Side-chain substitutions in a minibinder directed at a SnoaL-like protein

The target is a SnoaL-like domain-containing protein from Actinomycetes, and the sequence used here may represent a single domain of it.

Target sequence: MADRLAISELVHRYAGYVDARRFDEVAELFTADAELIVPQPPEHLEPHVRHTGHAGVRKALSALGGVIRTQHGILGEIYTASDTAAGDTATGQIAGVAHHWIDSDGKLTDHVWYLRYNDVYRRGEQGWRIAVRTLSIDAIESRPARKVRT

The site combines helices, strands and loops. Facing it is a 68-residue minibinder with three helices and a short C-terminal tail.

Starting binder sequence: MLTKKEKMRLMREEADRLLDELMEEYKKEYPGYSNAEISKLAMKKIKEILKEKYGNEDVNDFMKSFII

Predicted complex (target, then binder):
């Protein structure tokens, strides 16, 4: 599918832009009416809190202001094309990992989320965008960290 | 007496509200700052406010769950 590369670019740009704290550019990867549904650990590892539109995406990301550094890795990507005649939707099942380095009163820890994204993508006049992204956590690991670049 | 679960829920509600308020306030005070820089200031202030109410250990635990 020729569109696979364009859709995969969205997935990898999300990870890169979040880690670069380029929050406006993350929001631009989404449709104007998009939904970002995130877990709420420890009680909800499944998708739980809904954020809508670009303002919602920016708000969800602003919580990362309390984190020294993140690294989001993409571990696997499965895309399924729409079966509609227009061919203007697709879905993705993305496996990821997010490292969060946090200082708690001088104690440095790495909080690792093993993630799944279930995505709906939509093609508009400006190209492909994320219409719905739901995050779930497969596992959380927490470990001491020795050093993090600030 | 609040359970840890109730404290975490209350801290989340307060942090969500404070984040909206502080991001808006700090955009006005620091018009040259990026959203990322503003979010660092806001989250630092939120951590301070919550520590005064709930103590360091509970807030440090909460901050681990207030991420994406």
């Amino acid at each position: 599918m020729a569109d696979r590369l364009a859709i995969s670019e969205l997935v990898h740009r999300y990870a890169g832009y979040v880690d670069a704290r380029r929050f406006d550019e993350v929001a631009e990867l989404f449709t104007a009416d998009a939904e970002l549904i995130v877990p709420q650990p420890p009680e909800h590892l499944e998708p739980h809190v809904r954020h809508t539109g670009h303002a919602g995406v920016r708000k969800a990301l602003s919580a990362l202001g309390g984190v020294i550094r993140t690294q989001h890795g993409i571990l696997g990507e499965i895309y399924t094309a729409s079966d509609t005649a227009a061919g203007d939707t697709a879905t993705g099942q993305i496996a990821g990992v997010a490292h969060h380095w946090i200082d708690s009163d001088g104690k440095l820890t790495d909080h690792v989320w093993y993630l799944r994204y279930n995505d709906v993508y939509r093609r508009g006049e400006q190209g492909w965008r994320i219409a719905v992204r739901t995050l779930s956590i497969d596992a959380i690991e927490s470990r001491p960290a020795r050093k993090v670049r600030t | 007496m609040l359970t840890k679960k109730e404290k975490m829920r209350l801290m989340r509600e307060e942090a969500d509200r404070l984040l909206d308020e502080l991001m808006e306030e700090y955009k006005k005070e620091y018009p040259g700052y990026s959203n990322a820089e503003i979010s660092k200031l806001a989250m630092k202030k939120i951590k301070e406010i919550l520590k005064e109410k709930y103590g360091n250990e509970d807030v440090n635990d909460f901050m681990k769950s207030f991420i994406i």

On the target, a helical stretch from R58 to G66 runs through the site, accompanied by the strand residues V38, H72, H100, I102 and W113. The site also takes in a loop from Q40 to E43, the polar pair S104 and D105, and a patch formed by R21, F23 and D24. All structures and changes in binding described here are computed predictions, with no measurement to confirm them. Each variant alters the binder and is compared with the current lead, the best design up to that point, which is initially the starting sequence.

The first variant, A36→L, is predicted to bind far worse. In the binder's second helix, alanine rests against target R21, and leucine meets the same residue without finding another partner. There may be too little room for a larger side chain, although the contacts alone do not explain the loss. Alanine is retained.

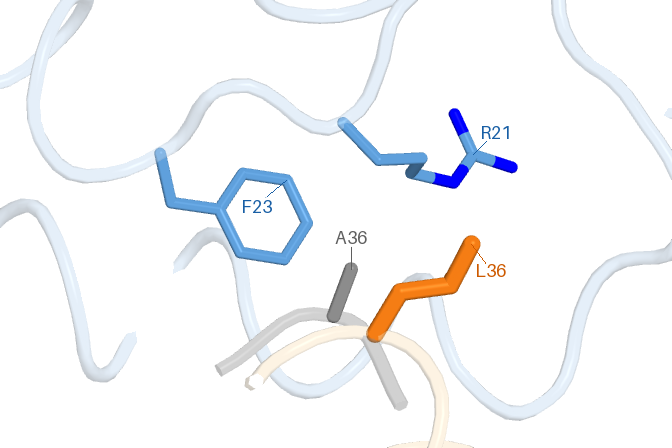
The binder substitution A36→L beside target R21 and F23, with the old side chain in gray, the new one in orange and target residues in blue. Only one of the repeated predictions is pictured each time, with dashes for its possible hydrogen bonds; the text counts only contacts that most of the models share.

With N56→L, in the third helix, predicted binding is about the same. Asparagine only grazes target D105, whereas leucine lies against it, and the salt bridge to D105 passes from binder K51 to binder K47. One lysine appears to stand in for the other, and the substitution is not adopted.

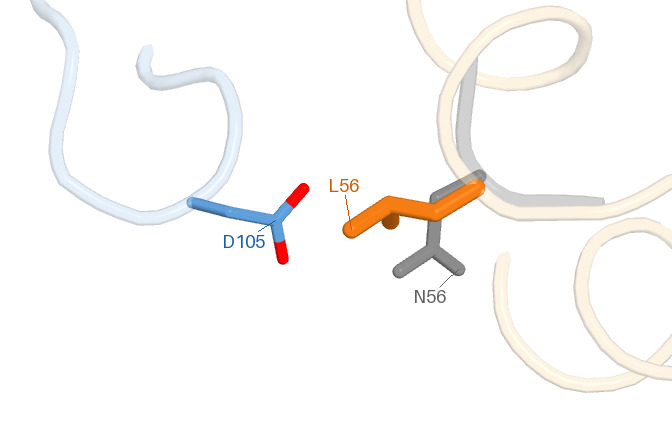
N56→L and target D105.

L19→Y, in the first helix, gives a variant predicted to bind far worse. Both side chains contact target S62, but elsewhere binder D20 stops packing against target K59, binder N35 loses its hydrogen bond to target D24, and binder I68 leaves target L64. The tail gains contacts with target I102 and H72. Tyrosine thus seems to unsettle the wider interface, and leucine stays.

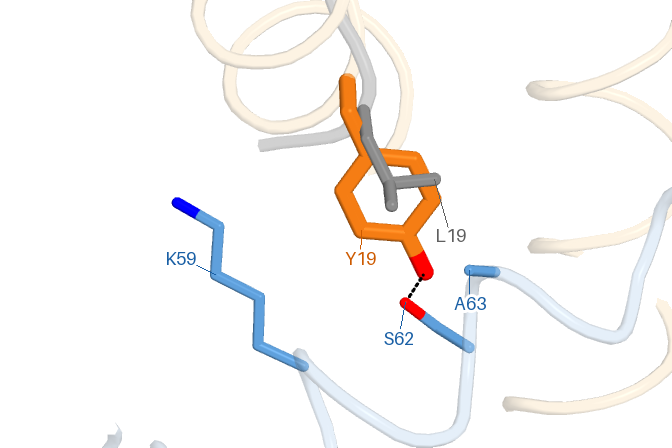
L19→Y with target K59, S62 and A63.

The variant N60→I is predicted to bind worse. From the third helix, asparagine touches target S104 and forms a hydrogen bond with target D105. Isoleucine preserves the S104 contact, but its side chain cannot donate a hydrogen bond. That loss is a plausible cause, even though binder N56 now bonds to D105, and the variant is set aside.

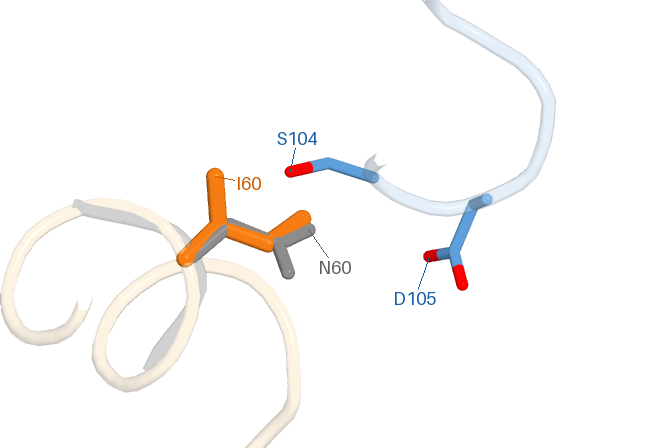
N60→I beside target S104 and D105.

After D16→L, the design is predicted to bind worse. This first-helix aspartate makes only marginal contact with target K59, and leucine has no lasting partner on the target. Opposite charges attract even without close packing, so the aspartate may contribute more than its light contact suggests. The starting sequence remains the current lead.

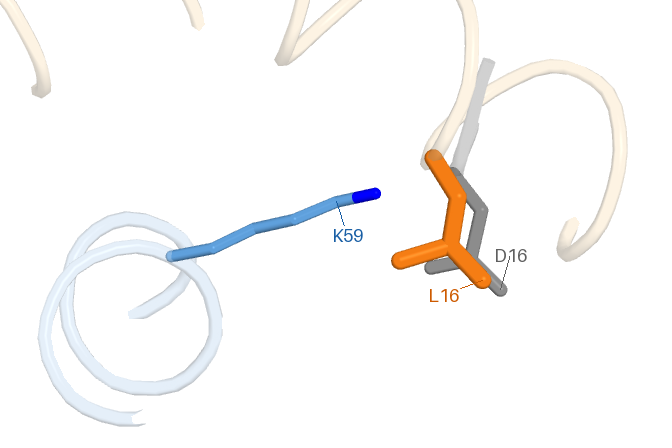
D16→L and target K59.

The tail substitution I67→G yields a design predicted to bind better. Isoleucine lies against target H100 and W113, while glycine only brushes these residues and target L64. Meanwhile, the backbone of neighbouring binder I68 gains a hydrogen bond to target Y14. Glycine takes little space and permits unusual backbone angles, which may let the end of the chain settle more comfortably. This variant becomes the current lead.

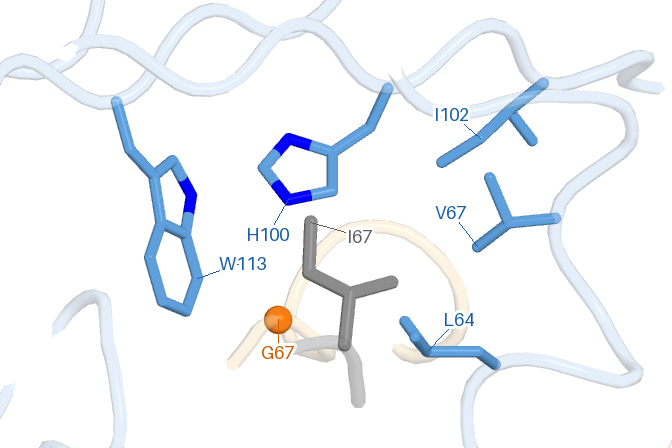
I67→G among target L64, V67, H100, I102 and W113.

A variant combining S39→K and K64→L is predicted to bind far worse. In the second helix, serine sits against target S62; lysine instead bonds to the backbone of S62 and reaches target G65. In the third helix, leucine keeps the old lysine's contact with target H111. The binder shifts as a whole, gaining contacts with target V38, P42 and E43 while its D16, L19 and D20 lose interactions with target K59 and S62. The displacement may account for the result, but neither substitution can be singled out, and both are discarded.

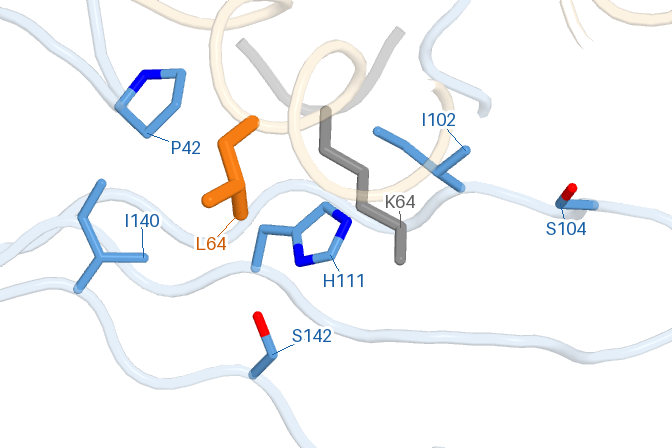
K64→L with target P42, I102, S104, H111, I140 and S142.

S39→A leaves predicted binding essentially unchanged. Alanine sits against target S62 just as serine does, suggesting that the hydroxyl is dispensable and that either small residue fits here. The current lead keeps serine.

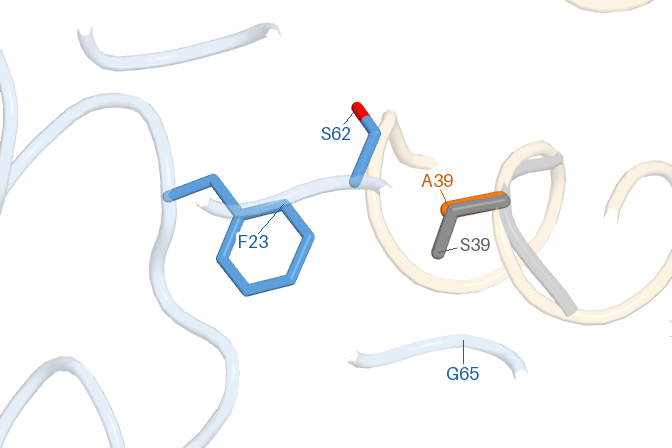
S39→A near target F23, S62 and G65.

The L19→F variant is predicted to bind about as well as the current lead. Phenylalanine maintains the contact with target S62. Other first-helix residues lose interactions with target K59 and S62, while binder I68 gains packing against target V38 and backbone hydrogen bonds to target H72 and H100. Since this ring is tolerated, the earlier tyrosine result may reflect its hydroxyl more than its bulk, although the two were tested with different tails. Leucine is kept.

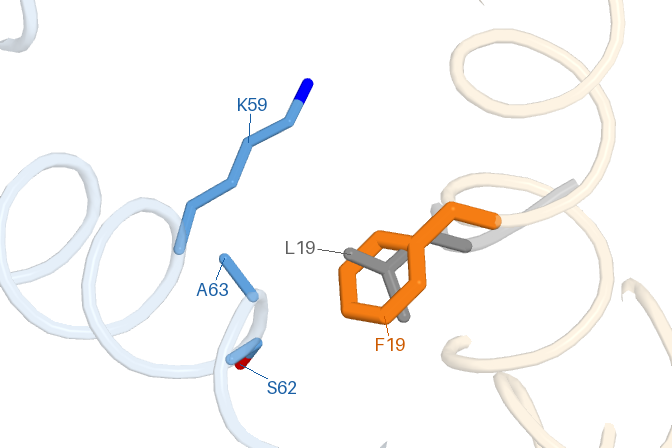
L19→F with target K59, S62 and A63.

With S65→Y, at the end of the third helix, the design is predicted to bind better. Serine contacts target P41, whereas tyrosine covers both P41 and P42. Aromatic faces pack well against proline rings, which offers a likely explanation. Binder M8 also meets target P42, binder K5 forms a salt bridge with target E43, and binder I68 gains target V38, although some contacts with target K59 and A63 lapse. The current lead now carries Y65 together with G67.

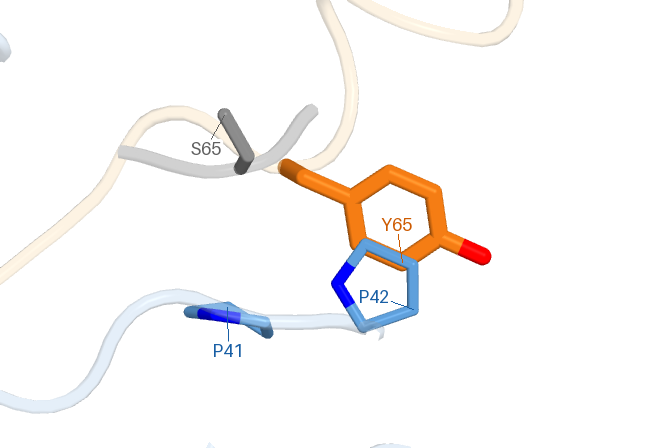
S65→Y beside target P41 and P42.

Together, M43→Y and G67→W produce a variant predicted to bind far worse. In the second helix, tyrosine keeps methionine's contacts with target G65 and G66 and adds target A63. In the tail, tryptophan presses against target L64, V67, H100, I102 and W113, where glycine made little contact. The first helix, however, loses interactions with target P42, E43 and S62, and binder L19 moves onto target K59. The large rings may prop the binder out of position, so added contact need not be an advantage. Their separate effects are unknown, and neither is retained.

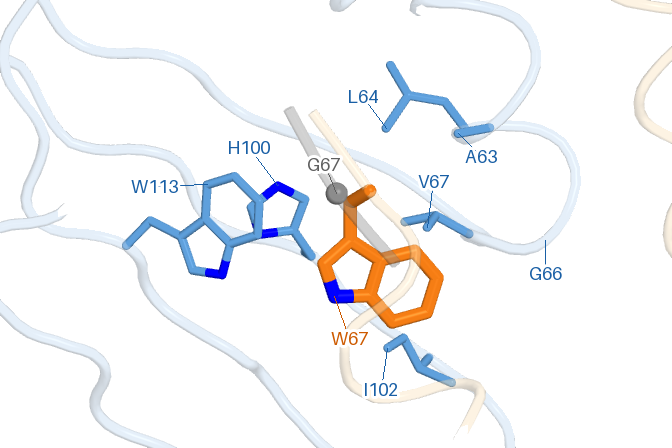
G67→W among target A63, L64, G66, V67, H100, I102 and W113.

The variant carrying A36→Q and M43→S is predicted to bind far worse. Glutamine touches target R21 and F23, as alanine does in the current lead. Serine stays against target G65 but exchanges methionine's packing on target G66 for a hydrogen bond to its backbone, and binder F66 loses target A63. Crowding at binder position 36, lost nonpolar surface at position 43, or both could be responsible. The pair is dropped.

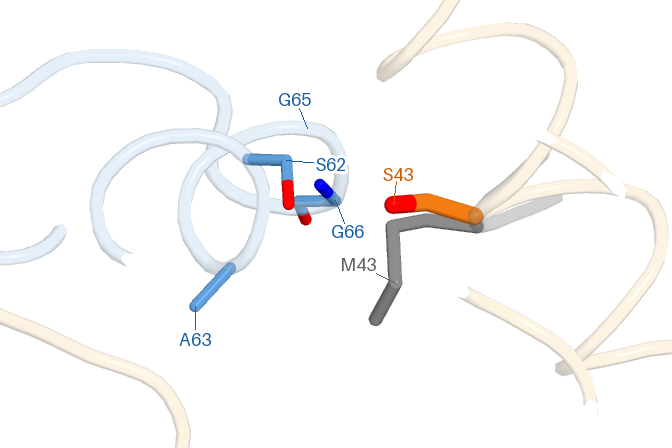
M43→S with target S62, A63, G65 and G66.

For M63→V, in the third helix, the prediction is little change in binding. Methionine skims target I102, and valine is similarly peripheral to I102 and S104. Elsewhere, binder R12 replaces K5 in the salt bridge to target E43 and binder D16 pairs again with target K59, while packing is gained at target G66 and lost at P42 and S62. These exchanges may roughly cancel, and methionine stays.

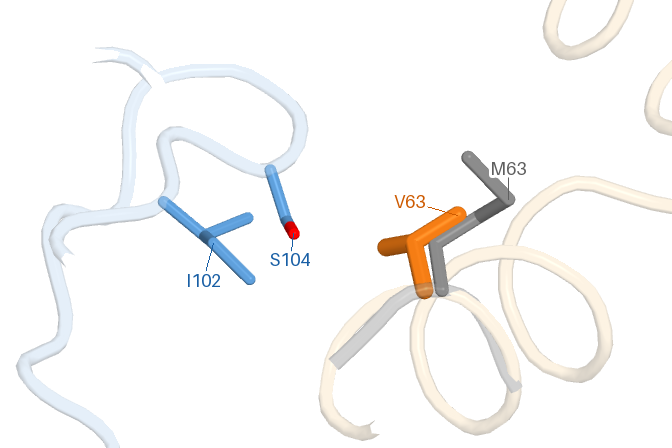
M63→V near target I102 and S104.

The design with N60→R is predicted to bind worse. Arginine retains the contact with target S104 and replaces the hydrogen bond to target D105 with a salt bridge, while binder Y65 gains target I140. These contacts do not explain the decline. Taken with the isoleucine result, it suggests that a short, neutral, polar side chain suits this position better than a nonpolar or a long, charged one. Asparagine is retained.

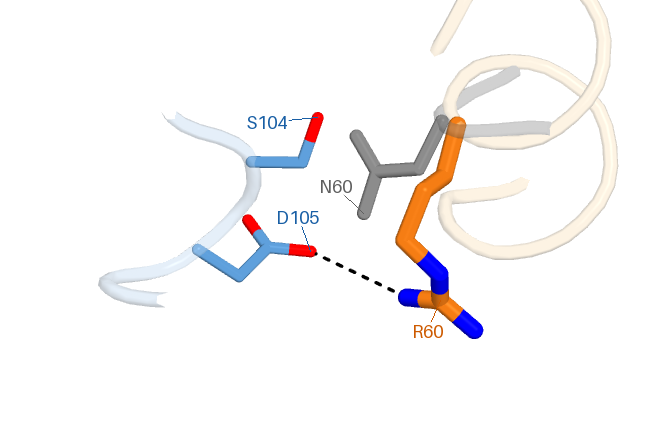
N60→R beside target S104 and D105.

N35→E, in the second helix, makes no appreciable difference to predicted binding. Asparagine lies against target F23 in the current lead, whereas glutamate contacts target R58 and forms a salt bridge with it. Its negative charge also comes close to that of target D24, so repulsion may offset the attraction. The current lead is unchanged.

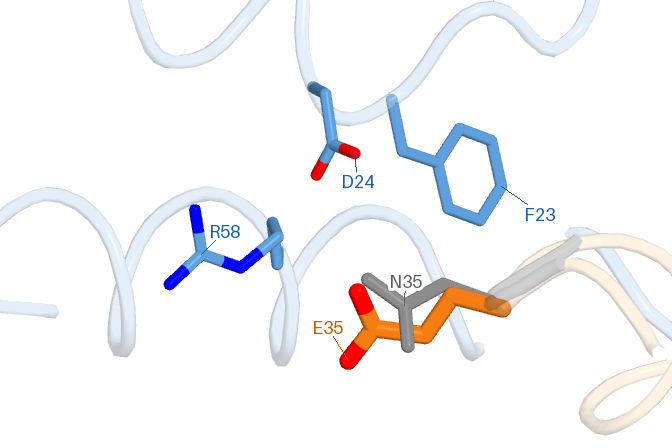
N35→E with target F23, D24 and R58.

When A36→S is paired with I68→Y, the design is predicted to bind far worse. Serine keeps target R21 but loses F23. The terminal isoleucine nestles among target V38, A60, L61 and L64, with its backbone bonded to target H72 and H100. Tyrosine reaches target W113 but gives up L61, L64 and the H100 bond, while the binder's helices gain contacts with target K59 and A63. A poor fit of the ring in this nonpolar pocket is plausible, though the serine may also contribute. Neither substitution is carried forward.

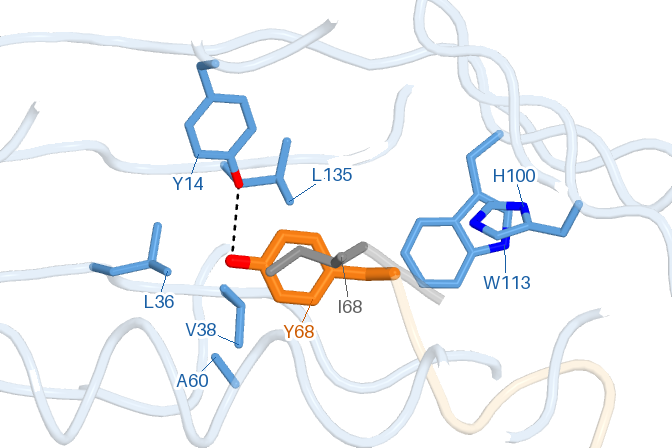
I68→Y among target Y14, L36, V38, A60, H100, W113 and L135.

The variant combining R12→Y and F66→I is predicted to bind better. In the current lead, the first-helix arginine contacts target Q40; tyrosine keeps that contact, lies against target P41 and donates a hydrogen bond to its backbone. In the tail, isoleucine touches target A63 as phenylalanine did. Binder D16 and D20 also regain interactions with target K59, and binder M43 returns to target A63. Fuller coverage of the proline loop and a less bulky tail could each help, but their contributions are not separated. Both substitutions enter the current lead.

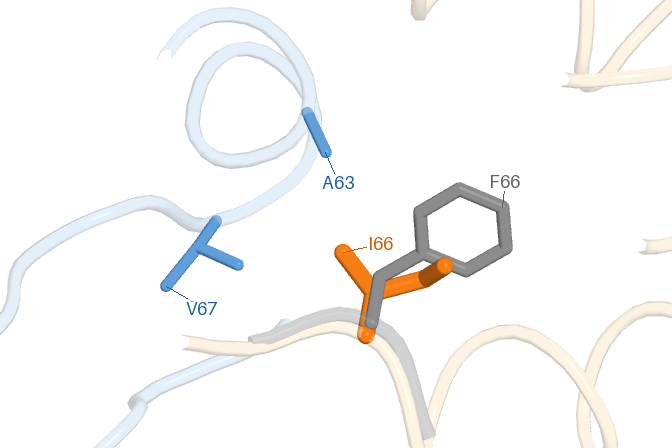
F66→I beside target A63 and V67.

Predicted binding remains about the same with I66→M. Isoleucine rests on target A63, while the more flexible methionine makes only glancing contact with target A63, V67, H100 and I102. Other binder residues lose packing against target K59, G66 and I102, and the contacts do not show why this costs so little. Isoleucine stays.

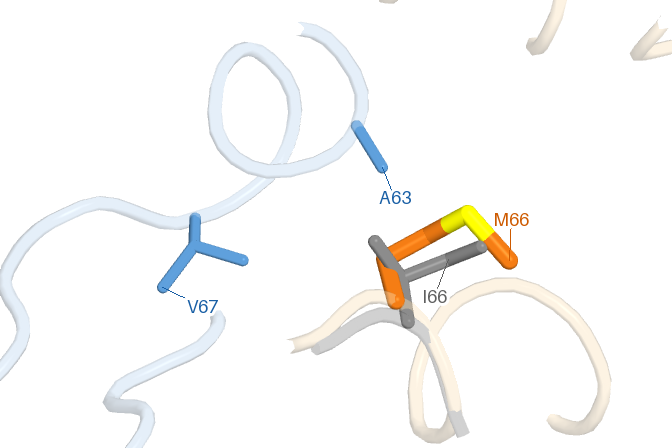
I66→M with target A63 and V67.

The Y65→F variant is predicted to bind much like the current lead. Both rings contact target P41, P42 and I140, supporting the inference that the benefit at this position comes from the aromatic surface and does not require a hydroxyl. Tyrosine is kept.

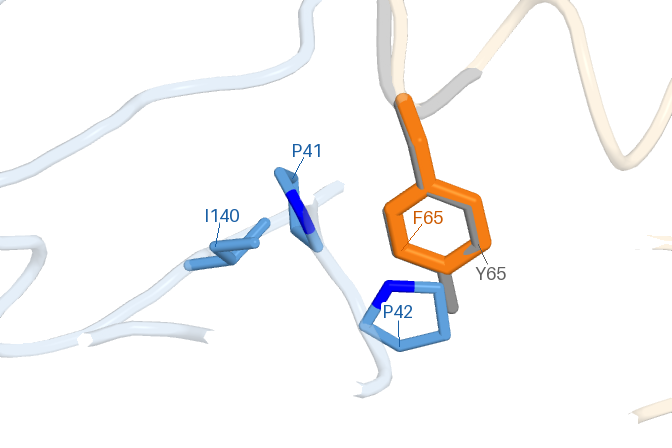
Y65→F beside target P41, P42 and I140.

The best design overall carries R12→Y, S65→Y, F66→I and I67→G. It is predicted to bind far better than the starting design, and its interface is modelled with confidence.

Final binder sequence: MLTKKEKMRLMYEEADRLLDELMEEYKKEYPGYSNAEISKLAMKKIKEILKEKYGNEDVNDFMKYIGI

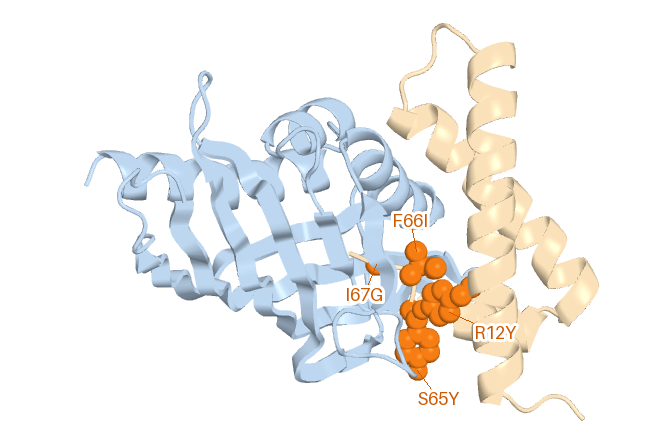
The whole final complex, with the target in pale blue, the binder in pale orange and the side chains that differ from the start as orange spheres.

Against this target, the predictions favor an aromatic ring at binder position 65, either tyrosine or phenylalanine, covering target P41, P42 and I140. Binder Y12 engages the same loop, supported by K5 and M8, although its benefit is seen only together with I66. In the tail, they favor glycine at position 67 and accept isoleucine or methionine at 66. Binder I68 appears to serve as the anchor, with its aliphatic side chain among target V38, A60, L61 and L64 and its backbone bonded to target H72 and H100.

Along the target's helical stretch, the favored binder offers acidic D16 and D20 to target K59, leucine or phenylalanine at position 19 and serine or alanine at 39 to target S62, and M43 to target A63, G65 and G66. It also keeps alanine at 36 against target R21 and asparagine at 60 beside target D105. The predictions argue directly against leucine at binder positions 16 and 36, tyrosine at 19, and isoleucine or arginine at 60. With less certainty, because the evidence comes from paired substitutions, they also discourage lysine at 39, replacement of M43, and large aromatic residues at 67 and 68.